# Substitutions in a Nanobody Against a Lumazine-Binding Protein

The surface our binder covers lies where a helix runs beside a beta strand in a lumazine-binding protein from Rhodobacterales. It mixes hydrophobic side chains with charged ones and exposed backbone. The binder is a nanobody of 115 residues, with binding loops called CDR1, CDR2 and CDR3.

Target sequence: MMKSVDQYSEIVATVRDYVEGMCNADAEKLRRVMHPKACSIGHFEGGLEWDDTEAFIAVVADMVENPDPDPWFRIKSIHMVGDMASVQIENYWLGMLFDDMLTLLKHNGAWMIVSKVFYQHPS

Starting nanobody: QVQLQESGGGLVQAGGSLRLSCAVSGIGIGLFILYWYRQAPGKQRELVAIIIGAGQAFYADSAKGRFTISRDNTKNTVYLQMDNLKPEDTAVYYCNADGTSTSYWGQGTQVTVSS

Backbone model:
Amino acid sequence: MMKSVDQYSEIVATVRDYVEGMCNADAEKLRRVMHPKACSIGHFEGGLEWDDTEAFIAVVADMVENPDPDPWFRIKSIHMVGDMASVQIENYWLGMLFDDMLTLLKHNGAWMIVSKVFYQHPS
Amino acid sequence: QVQLQESGGGLVQAGGSLRLSCAVSGIGIGLFILYWYRQAPGKQRELVAIIIGAGQAFYADSAKGRFTISRDNTKNTVYLQMDNLKPEDTAVYYCNADGTSTSYWGQGTQVTVSS
Repeated sequence: MMKSVDQYSEIVATVRDYVEGMCNADAEKLRRVMHPKACSIGHFEGGLEWDDTEAFIAVVADMVENPDPDPWFRIKSIHMVGDMASVQIENYWLGMLFDDMLTLLKHNGAWMIVSKVFYQHPS
Repeated sequence: QVQLQESGGGLVQAGGSLRLSCAVSGIGIGLFILYWYRQAPGKQRELVAIIIGAGQAFYADSAKGRFTISRDNTKNTVYLQMDNLKPEDTAVYYCNADGTSTSYWGQGTQVTVSS
């Protein structure tokens, strides 16, 4: 039986891989931590985005020109019940500040992001 | 260069208390996720406590209710308050800062709890 504190450490690792993947256009890292049916949802530059994982990866690949080897992010909260969790983060992506609400599910032994709803802060 | 230096370990009788400190230099700890691990002789290292940048903390079952992780960003230091100590808490305790492309570890401080 895995200890509950180790689950939080694994959730942190999933979130870090997500931020690094997004900031460095690392498609393989994003596929490892985002479920194939996950959705990235929010208003970006005033327009609604509702992308599944591959669409999100494509947007990241299109927009990230200069990888960020040390991306800035901050975990604001983690709430876990059984095999599901919610994580709120702040991060910079392409010089813009976002808050993301991430929903995670432990599936096949790994914590994976199954949804992201984001808020783009005004510049 | 980044250095983590643990202190506050020692010999204590069961039921006693110790406060461990981990002084960090070379980086600011404010946004880092900070960990305390321990390793008893002949055993694998185990995670004891986590504190995230916003101050929320999580504990191993063996530590819940007895240990408190905290941070003081102005002193660039993370703490582990250990109360109601038991002989099974005997171990070398390590702090760890994991935030970027690398993980920083201290050298460890010995805690010995006599029965």

Numbering runs sequentially along each chain and follows no antibody scheme. At the start, the nanobody's CDR2 spans the target's helix (Val5, Tyr8, Ser9) and strand (Ile75 to Ile78). CDR1 meets target Val12, Trp72 and Arg74, while the CDR3 backbone hydrogen-bonds to target Arg16.

Nothing here is measured: every structure and binding effect is a computed prediction. Each design is made from, and compared with, the best so far, which we call the working design.

## T100A

Problem: Binder Thr100, in CDR3, only grazes target Arg16, Glu20 and Asp70. How does substituting alanine alter the interaction?

Solution: The predicted interaction is essentially unaltered, and we keep the starting design. Alanine rests against target Asp70, and threonine's hydroxyl appears dispensable.

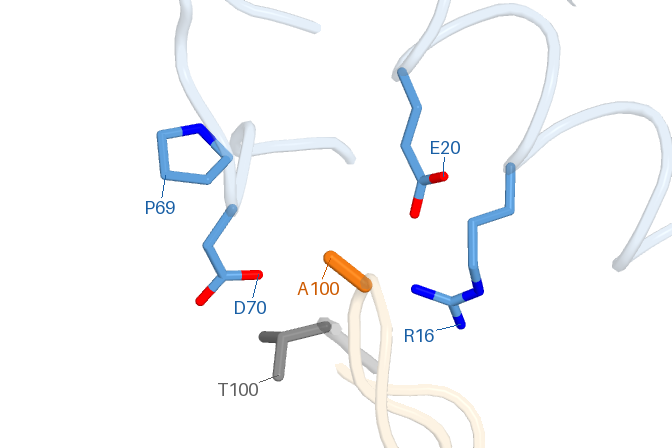
T100A, with the old side chain gray, the new one orange, and target Arg16, Glu20, Pro69 and Asp70 blue. Each close-up shows one of several predicted models, with close polar atoms joined by dashes; a bond that most other predictions lack is treated as absent in the text.

## Y35W+I52A+T100R

Problem: Binder Tyr35 brushes target Ser9 and Val12, binder Ile52 lies against target Ile75 and Ser77, and binder Thr100 makes only light contact. Do tryptophan, alanine and arginine, respectively, strengthen the hold?

Solution: No, predicted binding gets far weaker, and we keep none of them. No reliable bound arrangement emerges, so contacts cannot tell us which substitution is responsible.

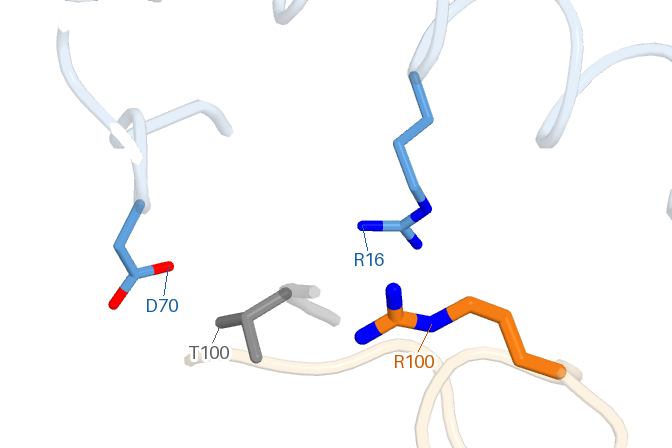
T100R laid onto the earlier design's pose, near target Arg16 and Asp70.

## A54Y+T100H

Problem: Binder Ala54, in CDR2, touches target Lys76, while binder Thr100 skims target Arg16, Glu20 and Asp70. Do tyrosine and histidine undermine what the working design does well?

Solution: No, they are predicted to build on it, and both carry forward. Tyr54 lies against target Arg74, Lys76 and Glu90, hydrogen-bonding to the last. His100 contacts target Glu20 and Pro69 to Pro71, with hydrogen bonds to Glu20 and the Pro69 backbone. Longer reach may help, but we cannot divide the credit.

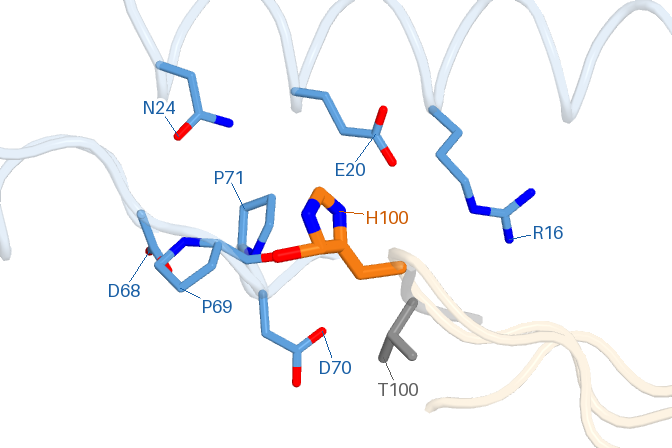
T100H among target Arg16, Glu20, Asn24 and Asp68 to Pro71.

## F58M

Problem: Binder Phe58, in CDR2, sits against target Tyr8 and Ile78. Plainly, does methionine help or harm?

Solution: It harms predicted binding greatly, so Phe58 stays. Methionine reaches the same partners, but a flexible chain probably fits them less well than a flat ring. Elsewhere, binder Glu46 loses its salt bridge to target Lys3, and binder Asp98 its backbone hydrogen bond to target Arg16.

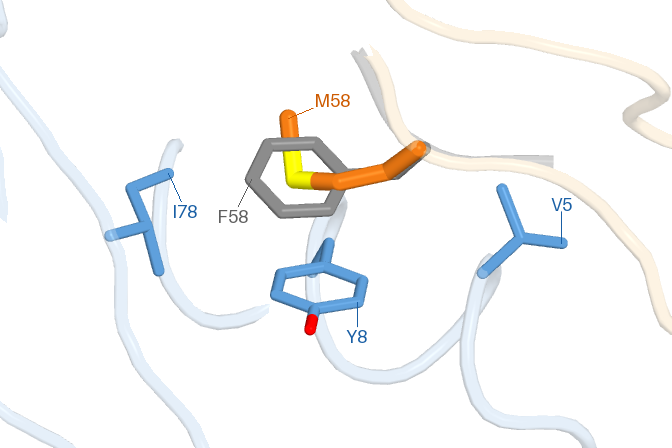
F58M beside target Val5, Tyr8 and Ile78.

## G53A

Problem: Binder Gly53, in CDR2, scarcely reaches target Ile75. Would switching to the alanine variant improve our binder?

Solution: Yes, it is a predicted improvement and becomes the working design. Ala53 meets target Arg74, although binder His100 loses its hold on target Glu20 and its hydrogen bond to target Pro69. The methyl group may both add packing and restrain the loop.

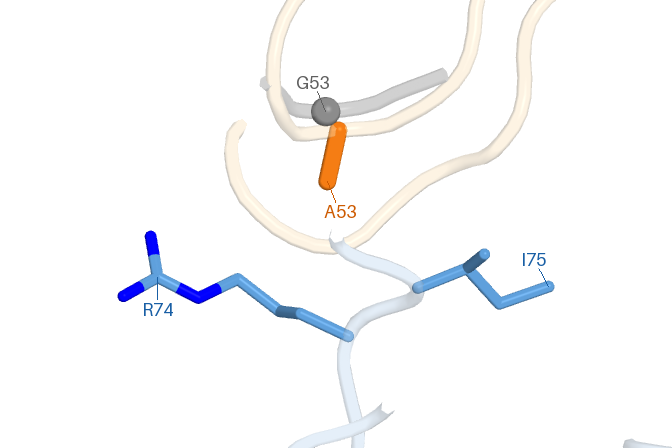
G53A next to target Arg74 and Ile75.

## L31N

Problem: Binder Leu31, in CDR1, leans on target Trp72 and Arg74. How does the asparagine variant bind compared with the working design?

Solution: It is predicted to bind more tightly, and we adopt it. Asn31 keeps both contacts and adds a hydrogen bond to target Trp72. A compact amide seems to suit this partly polar spot better than a hydrocarbon.

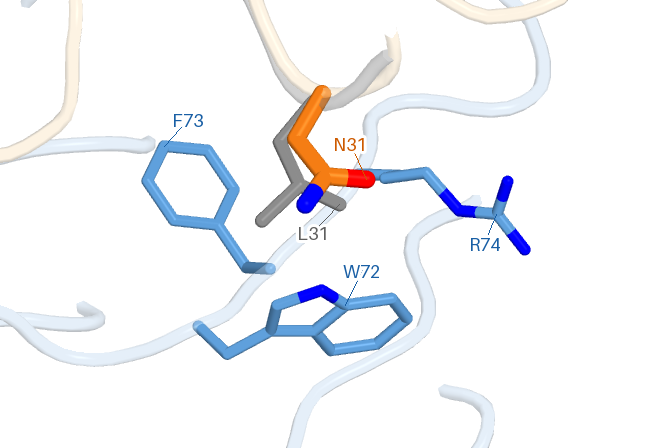
L31N with target Trp72, Phe73 and Arg74.

## N31F+Y59S+S101Q

Problem: Binder Asn31 hydrogen-bonds to target Trp72. Binder Tyr59 grazes target Ser4 and Val5, and binder Ser101 grazes target Pro69 and Asp70. How do phenylalanine, serine and glutamine, respectively, alter the interaction?

Solution: The predicted interaction is greatly diminished, and the working design stands. Phe31 keeps the packing but loses the hydrogen bond, Ser59 remains marginal, and Gln101 bonds to the backbone of target Pro69. Losing the amide at binder position 31 is a plausible cause, though it is not isolated here.

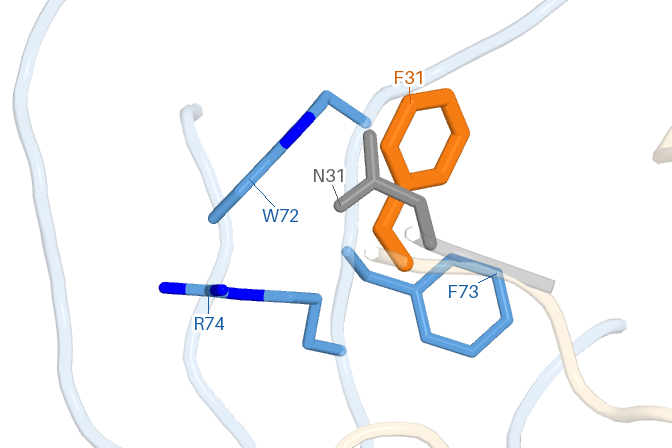
N31F beside target Trp72, Phe73 and Arg74.

## I50Y

Problem: Binder Ile50, in CDR2, nestles against Val5, Tyr8 and Ser9 of the target helix. Does tyrosine strengthen the hold?

Solution: No, computed binding gets far weaker, and Ile50 stays. The variant cannot be placed on the target with confidence. Tyrosine is probably too long for the space isoleucine fills.

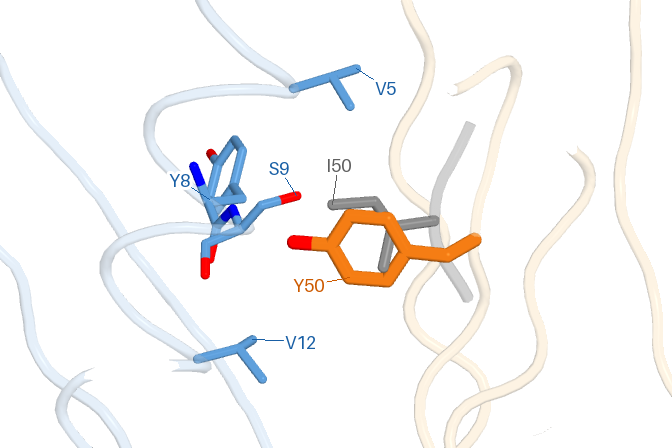
I50Y with target Val5, Tyr8, Ser9 and Val12.

## Y54R+D98E

Problem: Binder Tyr54 contacts target Arg74, Lys76 and Glu90. Binder Asp98, in CDR3, holds target Arg16 through a salt bridge and a backbone hydrogen bond. Do arginine and glutamate undermine the working design?

Solution: Yes, predicted binding suffers badly, and we discard both. Glu98 preserves the salt bridge but not the backbone bond, and binder Asn31 loses contact with target Arg74. Arg54 brings positive charge close to target Arg74 and Lys76, making repulsion the likely culprit.

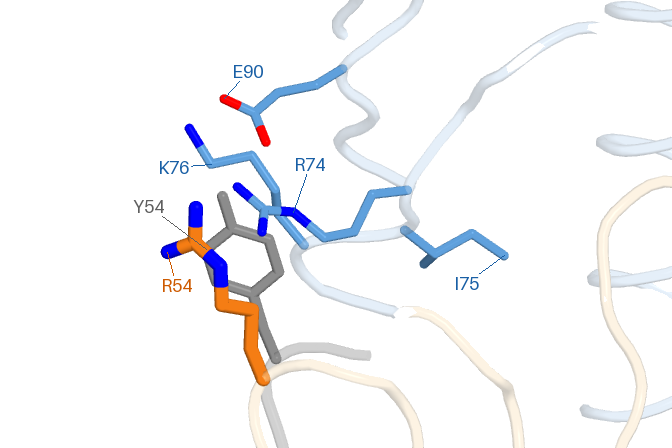
Y54R near target Arg74, Ile75, Lys76 and Glu90.

## F58I

Problem: The ring of binder Phe58 bridges target Tyr8 and Ile78. Does isoleucine, also hydrophobic, help or harm?

Solution: It harms predicted binding severely, so we retain phenylalanine. Ile58 touches target Tyr8 but misses Ile78, and binder Ile50 slips from target Ser9. Taken with methionine, this suggests that shape matters here beyond hydrophobicity.

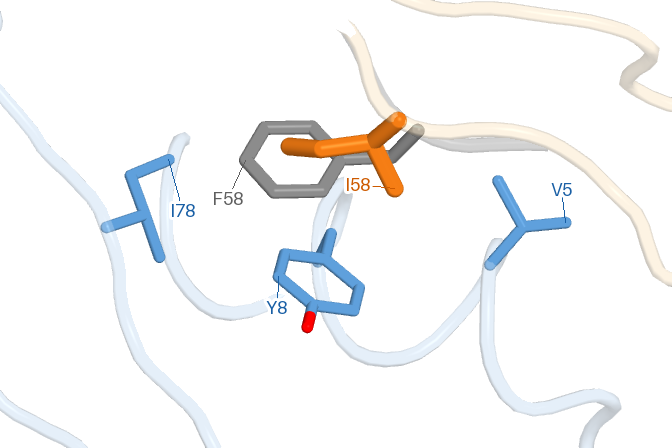
F58I beside target Val5, Tyr8 and Ile78.

## I33T

Problem: Binder Ile33, in CDR1, rests on target Val12. Would trading it for threonine improve our binder?

Solution: Yes, the prediction improves, and Thr33 carries forward. It still touches target Val12, while binder Ile52 gains target Ile78 and binder Tyr54 forms a backbone-to-backbone hydrogen bond with target Ile75. Binder Asp98 and Gly99 lose their backbone bonds to target Arg16. The smaller residue may let CDR2 settle closer to the strand.

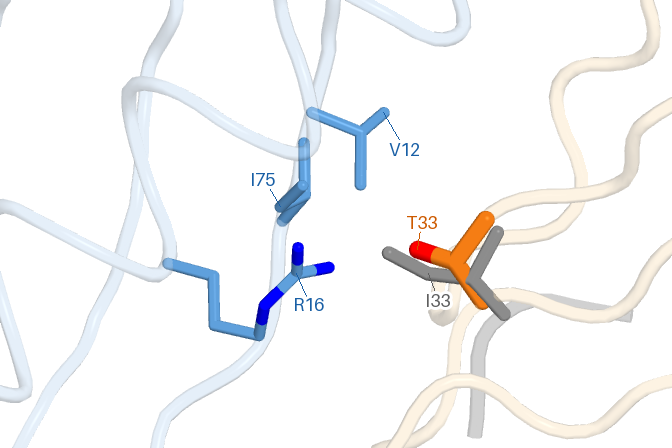
I33T with target Val12, Arg16 and Ile75.

## I52Y

Problem: Binder Ile52 now fits against target Ile75, Ser77 and Ile78. How does a tyrosine variant bind compared with the working design?

Solution: It is predicted to bind far more weakly, so Ile52 remains. There is no trustworthy complex to inspect, but a bulky ring could well crowd the target's strand.

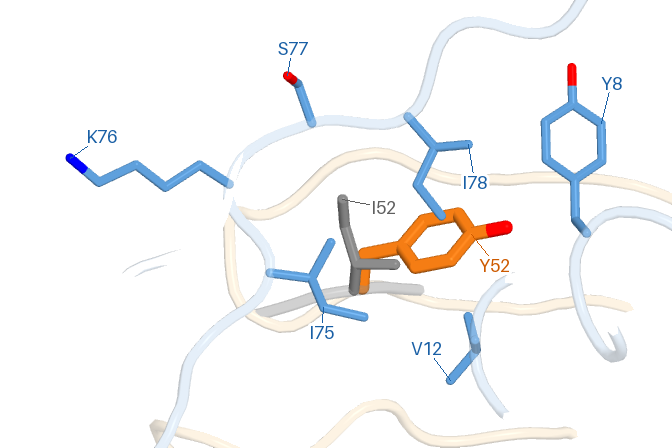
I52Y laid onto the earlier design's pose, with target Tyr8, Val12 and Ile75 to Ile78.

## G30Y+F32R+H100G

Problem: In the binder's CDR1, Gly30 hardly reaches target Arg74 and Phe32 has no lasting target contact. Binder His100 rests on target Asp70 and Pro71. How do tyrosine, arginine and glycine, respectively, alter the interaction?

Solution: The predicted interaction is enhanced, and all three carry forward. Tyr30 lies against target Trp72 and Arg74 and hydrogen-bonds to the latter, as does the backbone of binder Ala53. Arg32 forms a salt bridge with target Asp70, despite the like charge of target Arg16 nearby. Gly100 makes little contact. The new CDR1 interactions may explain the gain, but no substitution earns the credit alone.

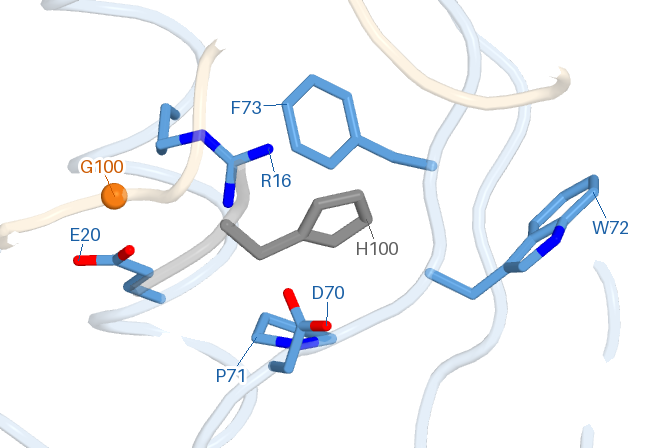
H100G with target Arg16, Glu20 and Asp70 to Phe73.

## G100Y

Problem: Binder Gly100 only brushes target Arg16 and Glu20. Does tyrosine strengthen the hold?

Solution: No, predicted binding stays roughly where it is, and we keep glycine. Tyr100 contacts target Glu20, Pro69 and Pro71 and hydrogen-bonds to target Asn24, while binder Arg32 no longer sits close to target Arg16. These contacts do not explain the lack of gain.

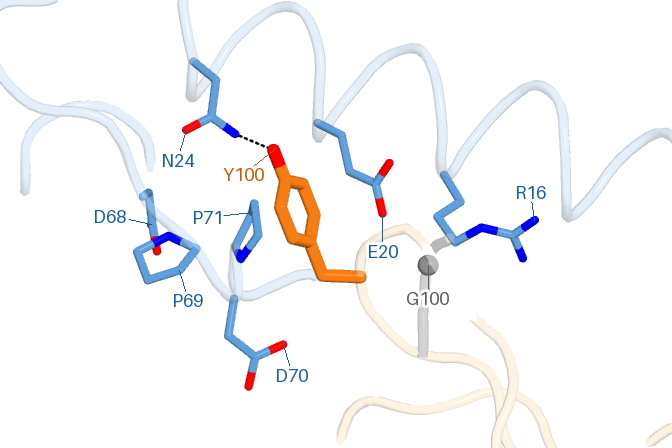
G100Y among target Arg16, Glu20, Asn24 and Asp68 to Pro71.

## T33L+F58I

Problem: Binder Thr33 touches target Val12, and binder Phe58 touches target Tyr8 and Ile78. Do leucine and isoleucine undermine the working design?

Solution: Yes, they undermine predicted binding severely, and neither is kept. No dependable pose emerges. F58I is already very costly alone, so we cannot judge leucine's share.

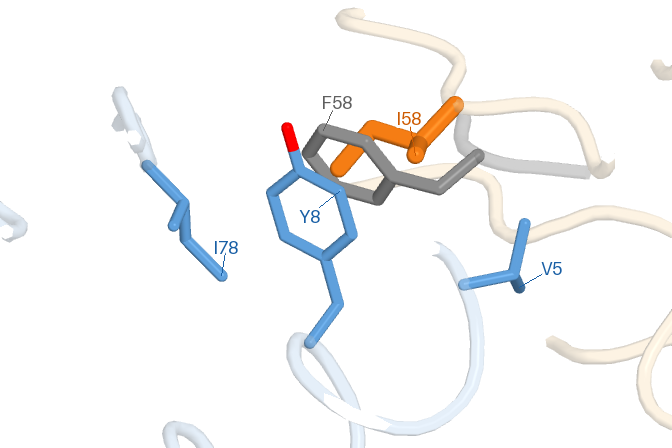
F58I in the paired design, with target Val5, Tyr8 and Ile78.

## G100D

Problem: Binder Gly100 lies just within reach of target Arg16 and Glu20. Does a negatively charged aspartate help or harm?

Solution: Neither, really, according to the prediction, and glycine stays. Asp100 finds no steady partner on the target, so its charge probably faces water.

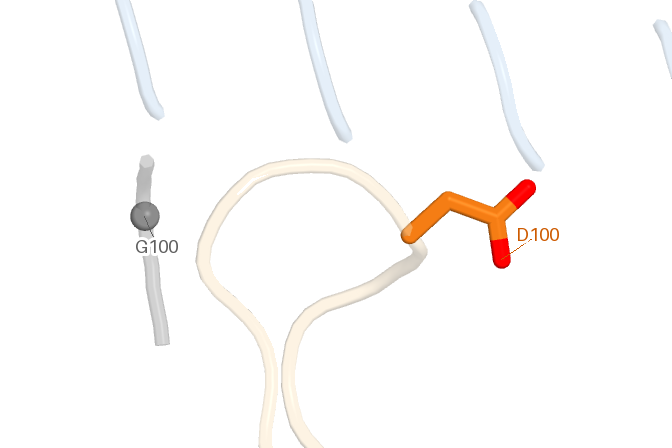
G100D, with the old binder laid onto the new pose and no target residue close enough to draw.

## Y30Q

Problem: Binder Tyr30 covers target Trp72 and Arg74, bonding to Arg74 through both backbone and side chain. Would moving to glutamine improve our binder?

Solution: No, it is a lateral change in predicted binding, and Tyr30 stays. Gln30 only skims target Arg74, and binder Ala53 loses its hydrogen bond to that residue. The tyrosine's contacts apparently matter less than the structure suggests.

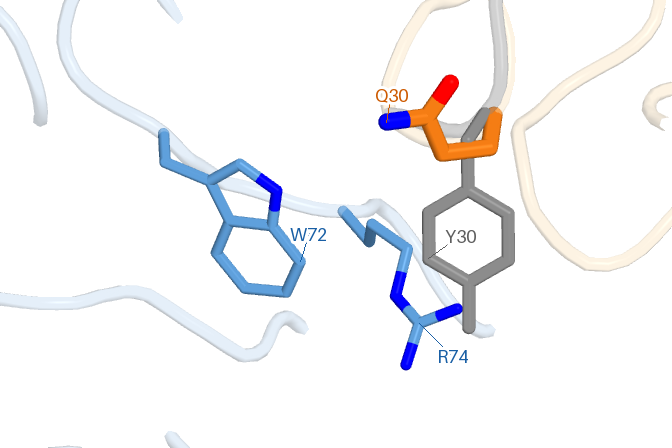
Y30Q beside target Trp72 and Arg74.

## S101N

Problem: Binder Ser101, in CDR3, makes glancing contact with target Glu20. How does the asparagine variant bind by comparison?

Solution: It is expected to bind much as the working design does, so serine remains. Asn101 has no consistent target contact, suggesting that little is at stake in this exchange.

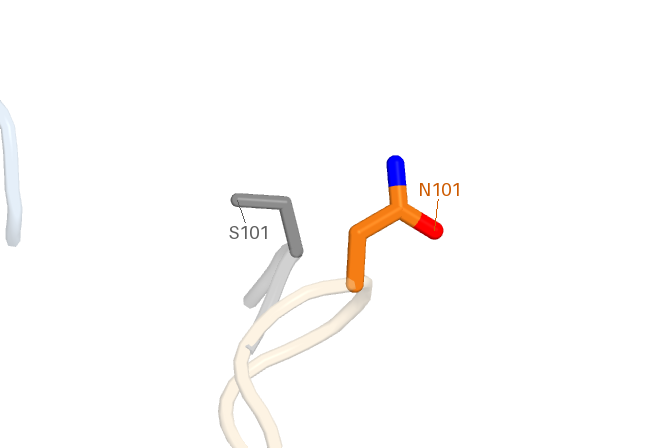
S101N, with no target residue close enough to draw.

## Y54G+D98E

Problem: Binder Tyr54 contacts target Arg74, Lys76 and Glu90, and its backbone pairs with that of target Ile75. Binder Asp98 forms a salt bridge with target Arg16. How do glycine and glutamate alter the interaction?

Solution: They leave the predicted interaction about the same, and the working design stands. The ring's contacts vanish, but the backbone pairing and salt bridge survive. New contacts may compensate: the backbones of binder Ala53 and Gly100 bond to target Ile75 and Asp70, respectively, and binder Gln56 meets target Ser77. Since Glu98 is tolerated here, Arg54 looks the likelier cause of the loss with Y54R+D98E.

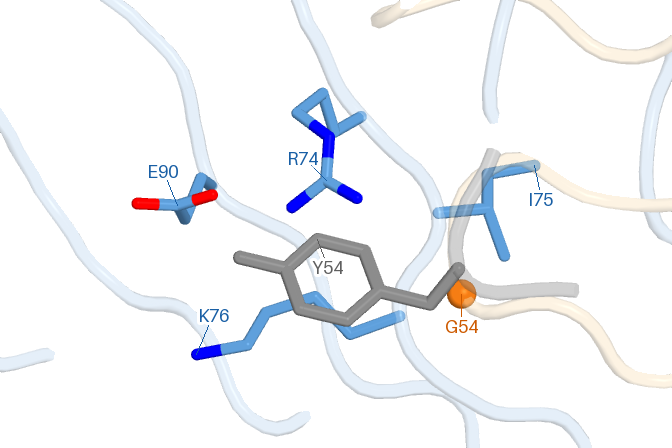
Y54G near target Arg74, Ile75, Lys76 and Glu90.

## G30Y+L31N+F32R+I33T+G53A+A54Y+T100G

The best design overall is the one reached with G30Y+F32R+H100G. It carries these seven substitutions relative to the starting nanobody and is predicted to bind far better.

Final nanobody: QVQLQESGGGLVQAGGSLRLSCAVSGIGIYNRTLYWYRQAPGKQRELVAIIIAYGQAFYADSAKGRFTISRDNTKNTVYLQMDNLKPEDTAVYYCNADGGSTSYWGQGTQVTVSS

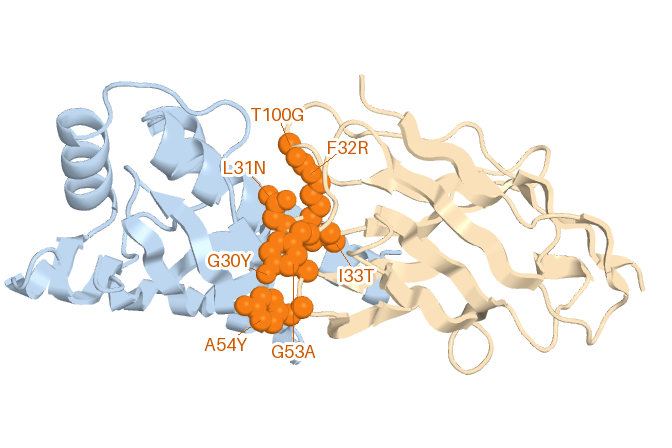
The whole final complex, with the target pale blue, the binder pale orange and the side chains that differ from the start as orange spheres.

What, then, does this target want? The predictions favor a closely fitted hydrophobic center: binder Ile50 against the helix, Ile52 against the strand, and the ring of Phe58 across target Tyr8 and Ile78. Binder Leu47 touches target Val5 and binder Gln56 bonds to the backbone of target Ile78, though neither is varied here.

Around that center, they favor small side chains on the binder: threonine at 33, alanine at 53 and polar asparagine at 31. Each helps as a single substitution, although the asparagine's hydrogen bond is absent from the final model. Complementary charges also appear in that model, with binder Asp98 facing target Arg16 and binder Arg32 facing target Asp70, but neither pair's contribution is isolated. Binder positions 30, 100 and 101 seem more permissive, and tyrosine at 54 is dispensable, at least alongside Glu98.

The predictions argue against bulky tyrosine at binder positions 50 and 52, and against methionine or isoleucine in place of the ring at 58. Less certainly, they disfavor phenylalanine at 31 and a positive charge at 54, beside the target's Arg74 and Lys76.